Scientist: The target is thioredoxin-dependent peroxiredoxin from Streptomyces ipomoeae: MSERLQPGDVAPAFTLPDADGNEVSLSDHKGRKVIVYFYPAALTPGCTKQACDFTDNLDLLAGAGYDVIGISPDTPEKLAKFREKESLKVTLLGDPDKQVLDAYGAFGEKKNYGKTYMGVIRSTIVVDEEGKVERALYNVRATGHVAKIIKDLGI

The starting nanobody, numbered sequentially like the target, is: QVQLQESGGGLVQAGGSLRLSCAASRSISFFDSMNWYRQPPGMQRELVATITRGGSTNYADSVKGRFTISRDRARNTVYLQMNSLKPEDTGVYYCNAARTNVFSGETEEYWGQGTQVTVSS

A model of the two together, with the target as the first chain:
């Protein structure tokens, strides 16, 4: 149902709570490039690897002009636990009603052991300084993804 | 490219009901709002009803209590249920979708072709 974003699309707006319950908006990042990535669930191995890899590379990315935001359906309480346990520095936002996940095309049909279910599609959307989608990557791997996106962005 | 297609208009007697549909060619979750406008004969187009991405609704005073905007996200369709119709409700009804770029402040609007509603006395 949700449709995937294409390069050139206006990035959907959002205002979502972070791990501390404070609202963070896409508009807070006006004038910078933003990597918005979507993952299924905090405190799971693949999602932990991805968040840790972004954390390890935040200074490099910031120096290249990129902010990083991770979005999942988790509550702020669960995100706070995730941040503390893994010493994460990447900004994590909760989307429990999946409105933003849907707007970004990051929620849809998945298959597990032959069964079809609705779930989060691991995705990375790069928003340029003008608020437009620069890259839209869907069904990305958790392992190695951050290194790949850094290489593909020429950083 | 966004396309909006209205349907459900027609001729109806005063006091009757109609349900308008607007099918979108893209997920309605892309838009900040989906809207219904109408243009009465010889008059300017006017906003009738709004539904935001979050589900909040708003209505023109002239239709409040009689019209209901709703949506089906799975079908990418927005509806306008029009009850207790009056001759004053006659006009062309347009579906509209809006999306604002929060970096630039610019709003993109998309319009359907319109569907005629005629309410006879």
């Amino acid at each position: 149902m949700s449709e995937r974003l294409q390069p050139g699309d206006v990035a959907p707006a959002f205002t979502l709570p972070d791990a501390d319950g404070n609202e963070v908006s896409l508009s807070d990042h006006k004038g910078r490039k933003v990597i918005v990535y979507f993952y299924p669930a905090a405190l799971t191995p693949g999602c932990t690897k991805q968040a840790c890899d972004f954390t390890d590379n935040l200074d490099l990315l910031a120096g290249a002009g990129y902010d990083v935001i991770g979005i999942s359906p988790d509550t702020p309480e669960k995100l706070a636990k995730f941040r503390e346990k893994e010493s994460l520095k990447v900004t994590l936002l909760g989307d429990p009603d999946k409105q933003v996940l849907d707007a970004y095309g990051a929620f849809g049909e998945k298959k597990n052991y032959g069964k079809t279910y609705m779930g989060v599609i691991r995705s990375t959307i790069v928003v340029d300084e003008e608020g437009k989608v620069e890259r839209a990557l869907y069904n990305v791997r958790a392992t190695g993804h951050v290194a790949k996106i850094i290489k593909d962005l020429g950083i | 490219q966004v396309q909006l297609q209205e349907s459900g208009g027609g001729l109806v007697q005063a006091g009757g009901s109609l349900r308008l549909s607007c099918a979108a060619s893209r997920s309605i979750s892309f838009f900040d709002s989906m809207n219904w406008y109408r243009q009465p004969p010889g008059m300017q187009r006017e906003l009738v009803a709004t539904i935001t991405r979050g589900g909040s609704t708003n209505y023109a005073d002239s239709v409040k209590g009689r019209f209901t905007i709703s949506r089906d996200r799975a079908r990418n369709t927005v509806y306008l249920q029009m009850n207790s119709l009056k001759p004053e409700d006659t006009g062309v009804y347009y579906c509209n979708a809006a999306r604002t770029n929060v970096f630039s402040g610019e709003t993109e609007e998309y319009w359907g072709q319109g569907t005629q509603v005629t309410v006879s006395s």

All structures and binding effects here are computed and would need confirming by experiment.

Should I expect changing the binder's asparagine 101 to isoleucine to leave binding intact, or alter it?

Colleague: Alter it, much for the worse, by prediction. In the starting design, our parent, Asn101 of CDR3 rests against target Val10 and hydrogen-bonds to the backbone of target Glu130. Isoleucine's side chain cannot make that bond, which may matter, but the mutant has no reliable pose to inspect.

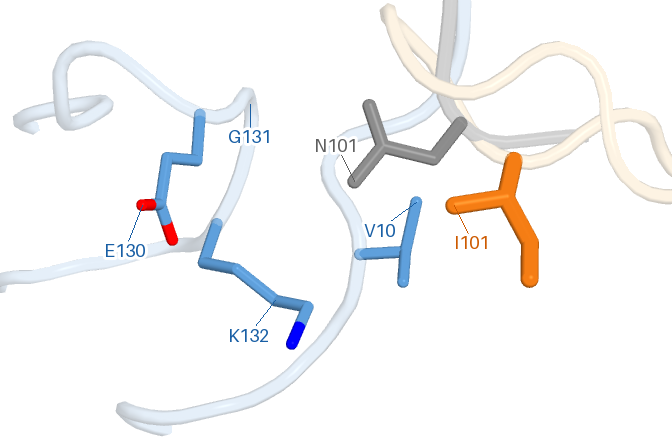
Asparagine 101 to isoleucine, with the old side chain gray, the new one orange, and target Val10, Glu130, Gly131 and Lys132 blue. Here and below, any dashes link polar atoms that lie close in one sampled model; the discussion ignores those that don't recur across predictions.

Scientist: Could arginine 53 to leucine boost the binder's affinity?

Colleague: No, it is predicted to reduce binding. Arg53 in CDR2 only brushes target Pro12, Ala13, Gln99 and Ala103, and leucine keeps just the faint contact with Gln99. Binder Ser27 also trades a hydrogen bond with target Glu3 for one with Asp102. Arginine's reach may help, though such light contacts explain little.

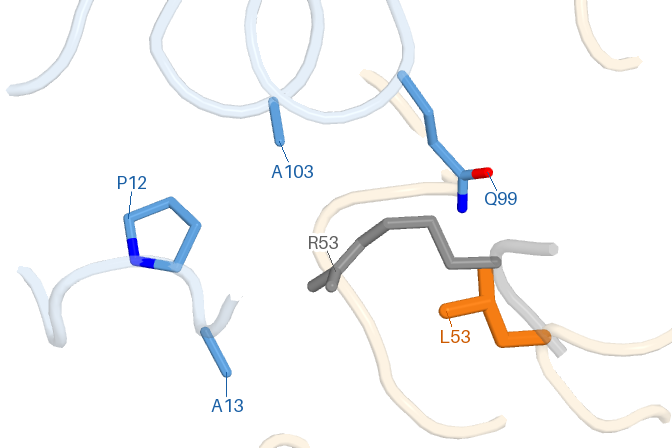
Arginine 53 to leucine, near target Pro12, Ala13, Gln99 and Ala103.

Scientist: What happens when the binder carries both phenylalanine 30 to isoleucine and asparagine 101 to tyrosine?

Colleague: Predicted binding deteriorates sharply. In the parent, Phe30 of CDR1 lies against target Glu3 and Leu5, while Asn101 bonds to the target backbone. The mutant cannot be placed with confidence, and this pair alone cannot tell us which substitution is responsible.

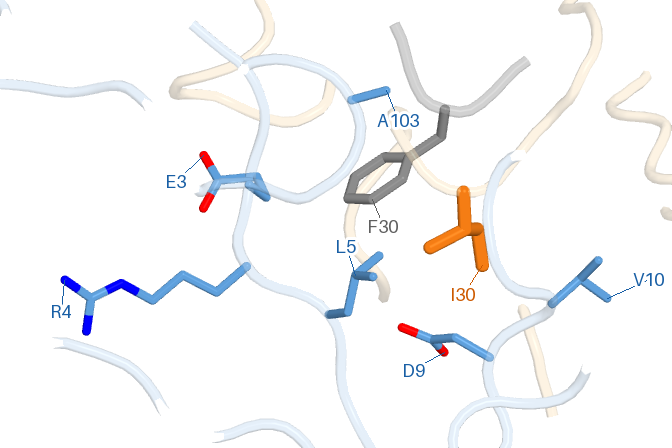
Phenylalanine 30 to isoleucine, with target Glu3, Leu5, Asp9 and Val10.

Scientist: True or false: asparagine 101 to tyrosine alone would cost the binder some binding.

Colleague: True, the predicted loss is large, again without a dependable pose. This substitution is therefore damaging even with Phe30 intact. I infer that the bulky ring cannot reproduce the small amide's fit between target Val10 and the Glu130 backbone.

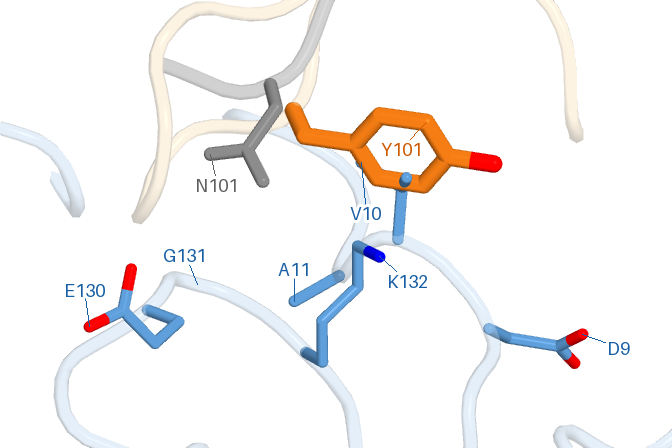
Asparagine 101 to tyrosine, laid onto the parent's pose beside target Val10, Glu130, Gly131 and Lys132.

Scientist: Classify the mutant combining serine 29 to alanine and arginine 99 to alanine as affinity-enhancing, affinity-reducing or neutral.

Colleague: Strongly affinity-enhancing in the predictions, so it becomes the parent. In CDR1, Ala29 gives up serine's hydrogen bond to target Asp102 but nestles against both Asp102 and Ala103 on a helix. In CDR3, Ala99 only grazes target Val10, where arginine made firm contact.

Binder Glu108 now meets Val10 and forms a salt bridge with target Lys132, while binder Arg73 pairs with target Asp102. Removing the long arginine may make room for Glu108, but this mutant cannot divide the credit between the substitutions.

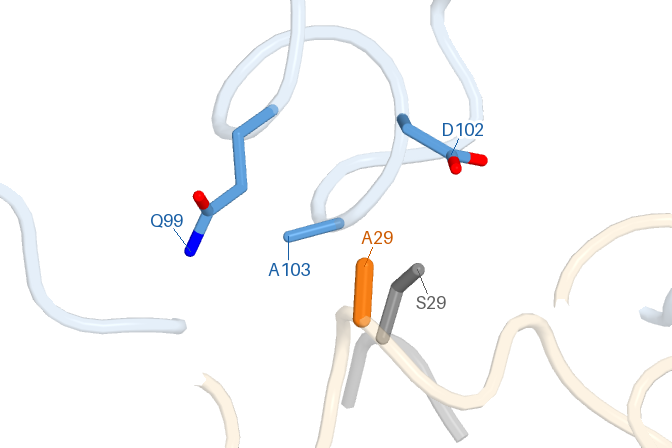
Serine 29 to alanine, beside target Gln99, Asp102 and Ala103.

Scientist: Should I expect phenylalanine 103 to tryptophan to leave the new parent's binding intact, or change it?

Colleague: Change it, with a large predicted loss. Phe103 in CDR3 sits among target Leu26, Ser27, His29, Lys30 and the loop from Glu129 to Gly131. Tryptophan keeps most of this, including the backbone hydrogen bond to Lys30, but loses Glu129, and binder Asn101 loses contact with target Gly131. The larger ring may disturb the fit, although the visible changes are modest for such a drop.

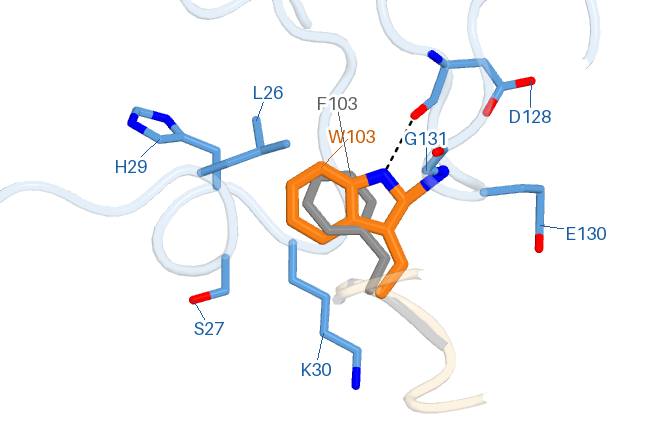
Phenylalanine 103 to tryptophan, among target Leu26, Ser27, His29, Lys30, Glu130 and Gly131.

Scientist: Could valine 102 to leucine boost affinity?

Colleague: No, it is expected to reduce binding greatly. Val102 in CDR3 fits against target Ala13, Leu26 and Ser27, whereas leucine retains only Ala13. The salt bridge from binder Arg26 to target Glu3 also goes. Both side chains are hydrophobic, so valine's compact shape seems to be what counts.

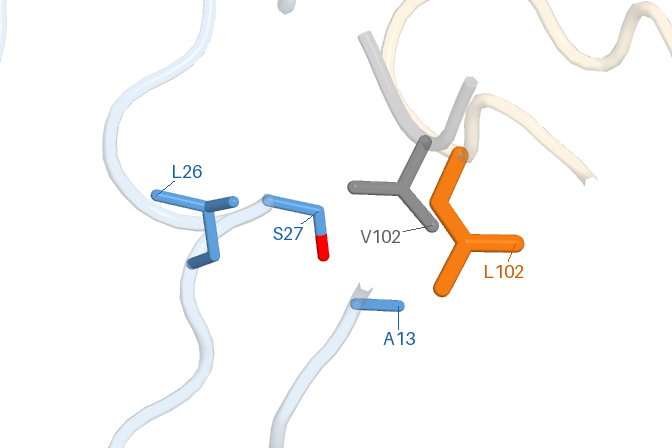
Valine 102 to leucine, with target Ala13, Leu26 and Ser27.

Scientist: What happens to binding with alanine 29 to lysine plus phenylalanine 103 to glutamine?

Colleague: It is predicted to deteriorate severely, and no trustworthy pose emerges. Lysine puts a long, charged chain where alanine met target Asp102 and Ala103, while glutamine replaces the ring between target Leu26 and Gly131 with a polar group. Losing the ring is a plausible cause, but neither substitution is isolated.

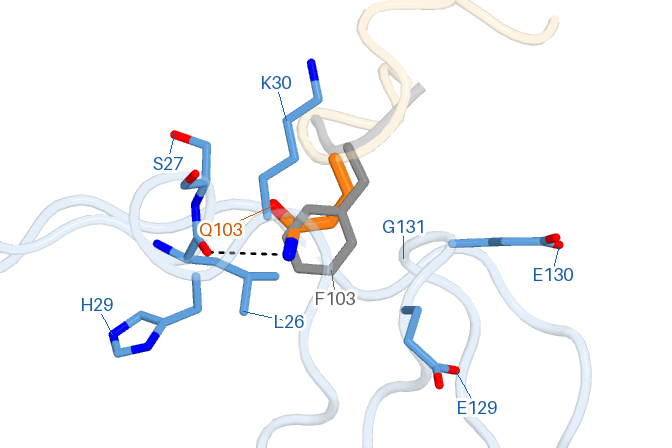
Phenylalanine 103 to glutamine, among target Leu26, His29, Lys30, Glu129 and Gly131.

Scientist: True or false: phenylalanine 30 to tyrosine would cost some binding.

Colleague: False; it gains predicted binding and becomes the parent. Tyrosine preserves the ring's contacts with target Leu5 and Pro12 and adds a hydrogen bond to the backbone of target Val10. Binder Arg53 also gains a backbone hydrogen bond with target Gln99. The added hydroxyl seems to suit this partly hydrophobic loop, though either bond could contribute.

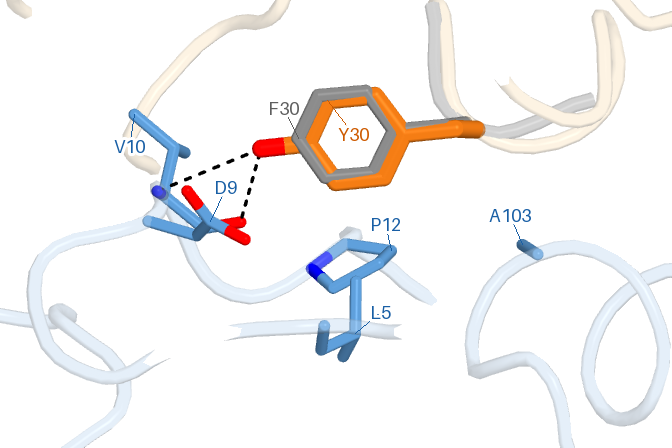
Phenylalanine 30 to tyrosine, beside target Leu5, Asp9, Val10 and Pro12.

Scientist: How would you classify alanine 29 to tryptophan: enhancing, reducing or neutral?

Colleague: Neutral for computed affinity, so the parent keeps alanine. Tryptophan still touches target Asp102 and Ala103 and extends to Gln99. Binder Arg73 gains hydrogen bonds to the target backbone at Asp97 and Lys98, but binder Arg53 loses its hold on Gln99. There appears to be room for bulk, with gains and losses cancelling.

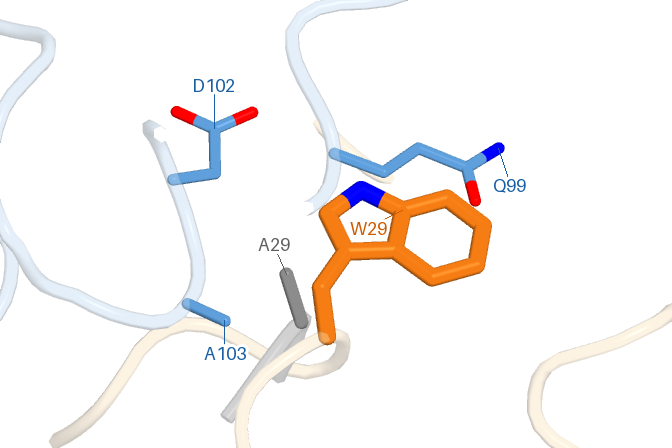
Alanine 29 to tryptophan, with target Gln99, Asp102 and Ala103.

Scientist: Should I expect phenylalanine 103 to leucine to preserve binding, or change it?

Colleague: Change it, for the worse, the predictions say. Leucine still meets target Ser27, Lys30, Glu130 and Gly131, but loses Leu26, His29, Glu129 and the backbone hydrogen bond to Lys30. With tryptophan also disfavored, this site seems matched to the size and shape of a phenyl ring.

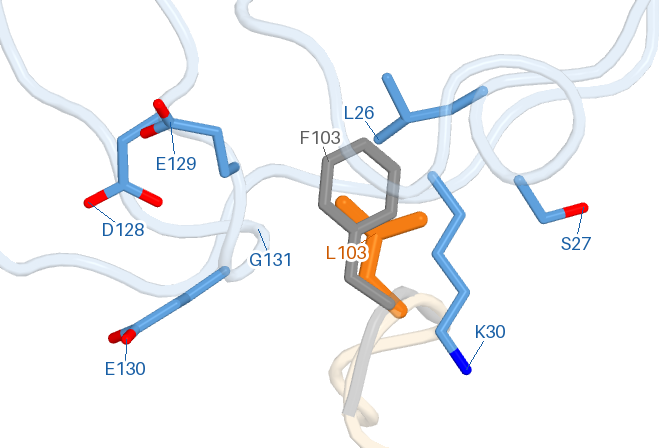
Phenylalanine 103 to leucine, among target Leu26, Ser27, Lys30, Glu129, Glu130 and Gly131.

Scientist: Could threonine 100 to isoleucine strengthen binding?

Colleague: Yes, it boosts predicted binding, and this mutant becomes the parent. Either residue at this CDR3 position only skims target Val10 and Ala11, so direct contacts do not explain the gain. Elsewhere, binder Tyr30 reaches target Asp9, and binder Ser27 and Arg53 gain hydrogen bonds to target Glu3 and the Ala13 backbone, respectively, while other links to Glu3 disappear. The effect may come indirectly, through loop shape.

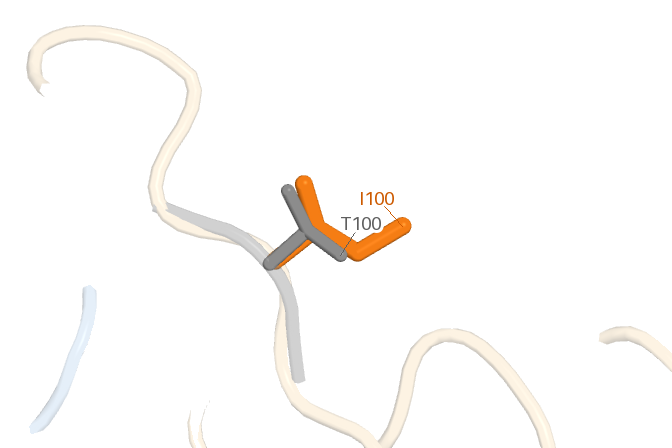
Threonine 100 to isoleucine, with no target residue close enough to be drawn.

Scientist: What happens when the binder carries aspartate 32 to glycine?

Colleague: Modelled binding deteriorates. Asp32 in CDR1 has only a glancing contact with target Ala13, and glycine has no lasting contact at all. Binder Tyr30 loses target Asp9 and binder Arg53 loses target Ala103, although other bonds form. Glycine's flexibility might loosen the loop.

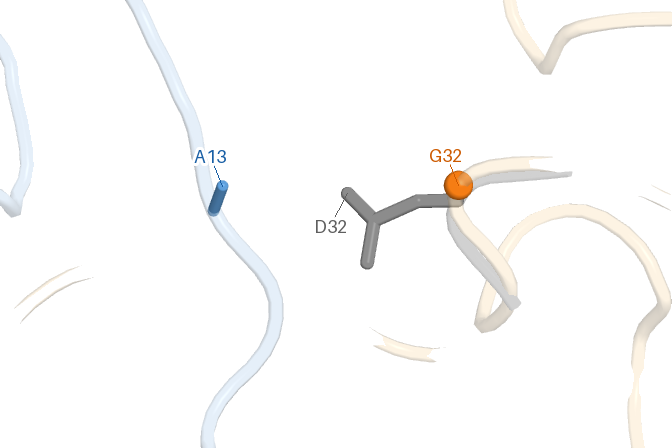
Aspartate 32 to glycine, near target Ala13.

Scientist: True or false: alanine 29 to serine together with tyrosine 30 to leucine would cost binding.

Colleague: True, a great deal is predicted to be lost. Ser29 hydrogen-bonds to target Asp102, but Leu30 only brushes target Leu5, Pro12 and Ala103 and lacks tyrosine's bond to the Val10 backbone. Binder Arg73 also loses its salt bridges with target Glu3 and Asp102. Either substitution could be involved.

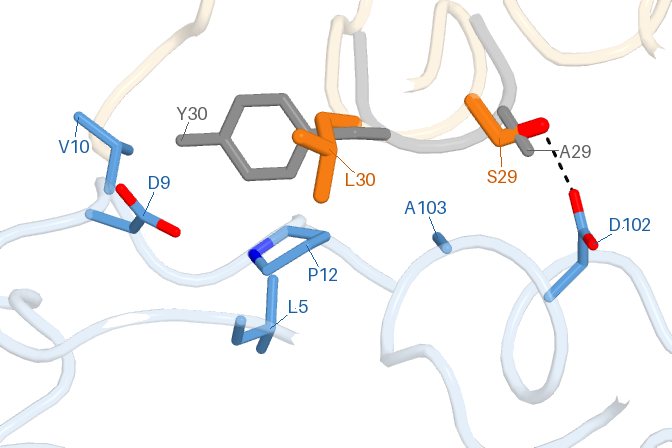
Tyrosine 30 to leucine and alanine 29 to serine, with target Leu5, Val10, Pro12, Asp102 and Ala103.

Scientist: Classify alanine 29 to serine on its own.

Colleague: Affinity-reducing by prediction, though less so than the pair, suggesting that leucine adds to the harm there. Serine still touches target Asp102, now without a hydrogen bond, and binder Arg73 again loses those salt bridges. A hydroxyl here may unsettle the neighboring polar contacts. This also supports a share for Ala29 in the earlier gain alongside Ala99.

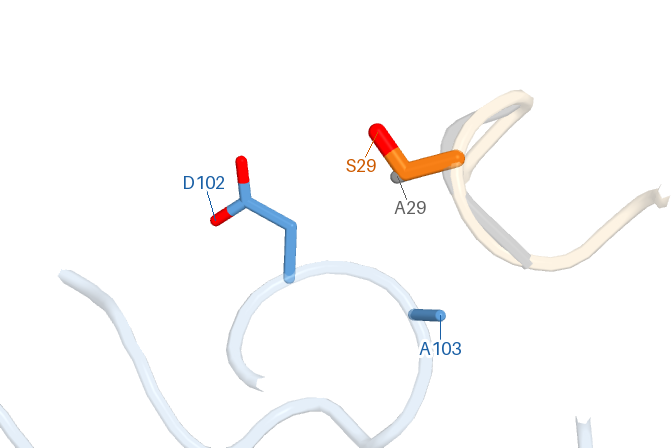
Alanine 29 to serine, beside target Asp102 and Ala103.

Scientist: Should I expect tyrosine 30 to serine to leave binding intact, or change it?

Colleague: Leave it about intact, as computed, and the parent keeps tyrosine. Serine gives up the close fit against target Leu5, Asp9 and Pro12, along with the Val10 hydrogen bond. New hydrogen bonds to target Glu3, from binder Asn76 and the backbone of binder Ser27, may compensate, though other Glu3 contacts are lost. Tyrosine's ring and its bond thus appear dispensable.

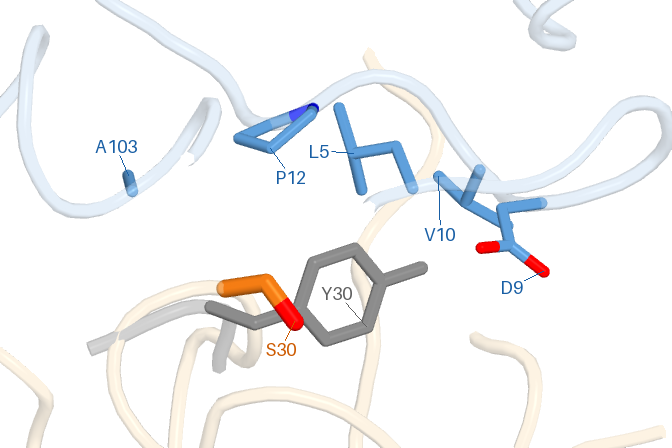
Tyrosine 30 to serine, with target Leu5, Asp9, Val10, Pro12 and Ala103.

Scientist: Could asparagine 101 to glutamine with valine 102 to threonine boost affinity?

Colleague: No, predicted binding falls steeply, and the pose is uncertain. Glutamine lengthens the amide side chain that bonds to the target's Glu130 backbone, while threonine puts a hydroxyl where valine meets target Ala13, Leu26 and Ser27. Either could spoil a close fit, and their effects cannot be separated.

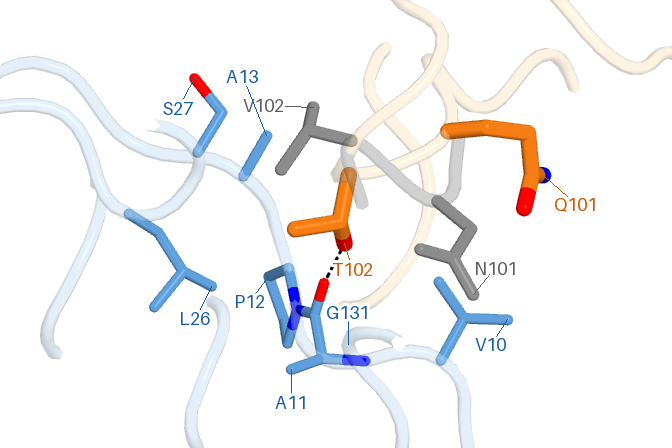
Valine 102 to threonine and asparagine 101 to glutamine, with target Val10, Ala13, Leu26, Ser27 and Gly131.

Scientist: Which design is best overall?

Colleague: The one carrying serine 29 to alanine, phenylalanine 30 to tyrosine, arginine 99 to alanine and threonine 100 to isoleucine. It has a confidently modelled interface and is predicted to bind far better than the start: QVQLQESGGGLVQAGGSLRLSCAASRSIAYFDSMNWYRQPPGMQRELVATITRGGSTNYADSVKGRFTISRDRARNTVYLQMNSLKPEDTGVYYCNAAAINVFSGETEEYWGQGTQVTVSS

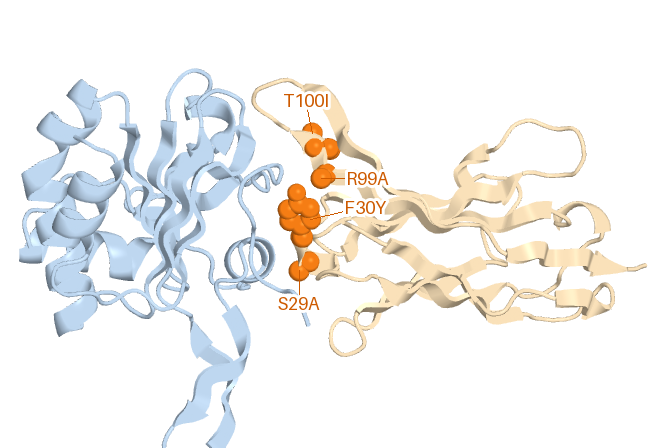
The final complex, with the target pale blue, the binder pale orange and side chains that differ from the start as orange spheres.

Scientist: So what does this target want from a binder?

Colleague: The predictions favor a closely fitted CDR3: Asn101's short amide for the target's Glu130 backbone, compact Val102 against target Ala13, Leu26 and Ser27, and Phe103's ring between the target's Leu26 to Lys30 stretch and its Glu129 to Gly131 loop. Every mutant altering these positions fares worse, even with similar chemistry. Beside them, isoleucine is favored over threonine at 100, while Ala99 is supported only as part of a pair.

CDR1 is more permissive. Position 29 takes alanine or tryptophan better than serine. At 30, tyrosine beats phenylalanine, yet serine does about as well as tyrosine. Around these, binder Arg26, Arg73 and Glu108 form salt bridges with target Asp9, Glu3 and Asp102, and Lys132, respectively. The predictions also argue against glycine at 32 and leucine at 53, even though the residues they replace make little direct contact in those comparisons.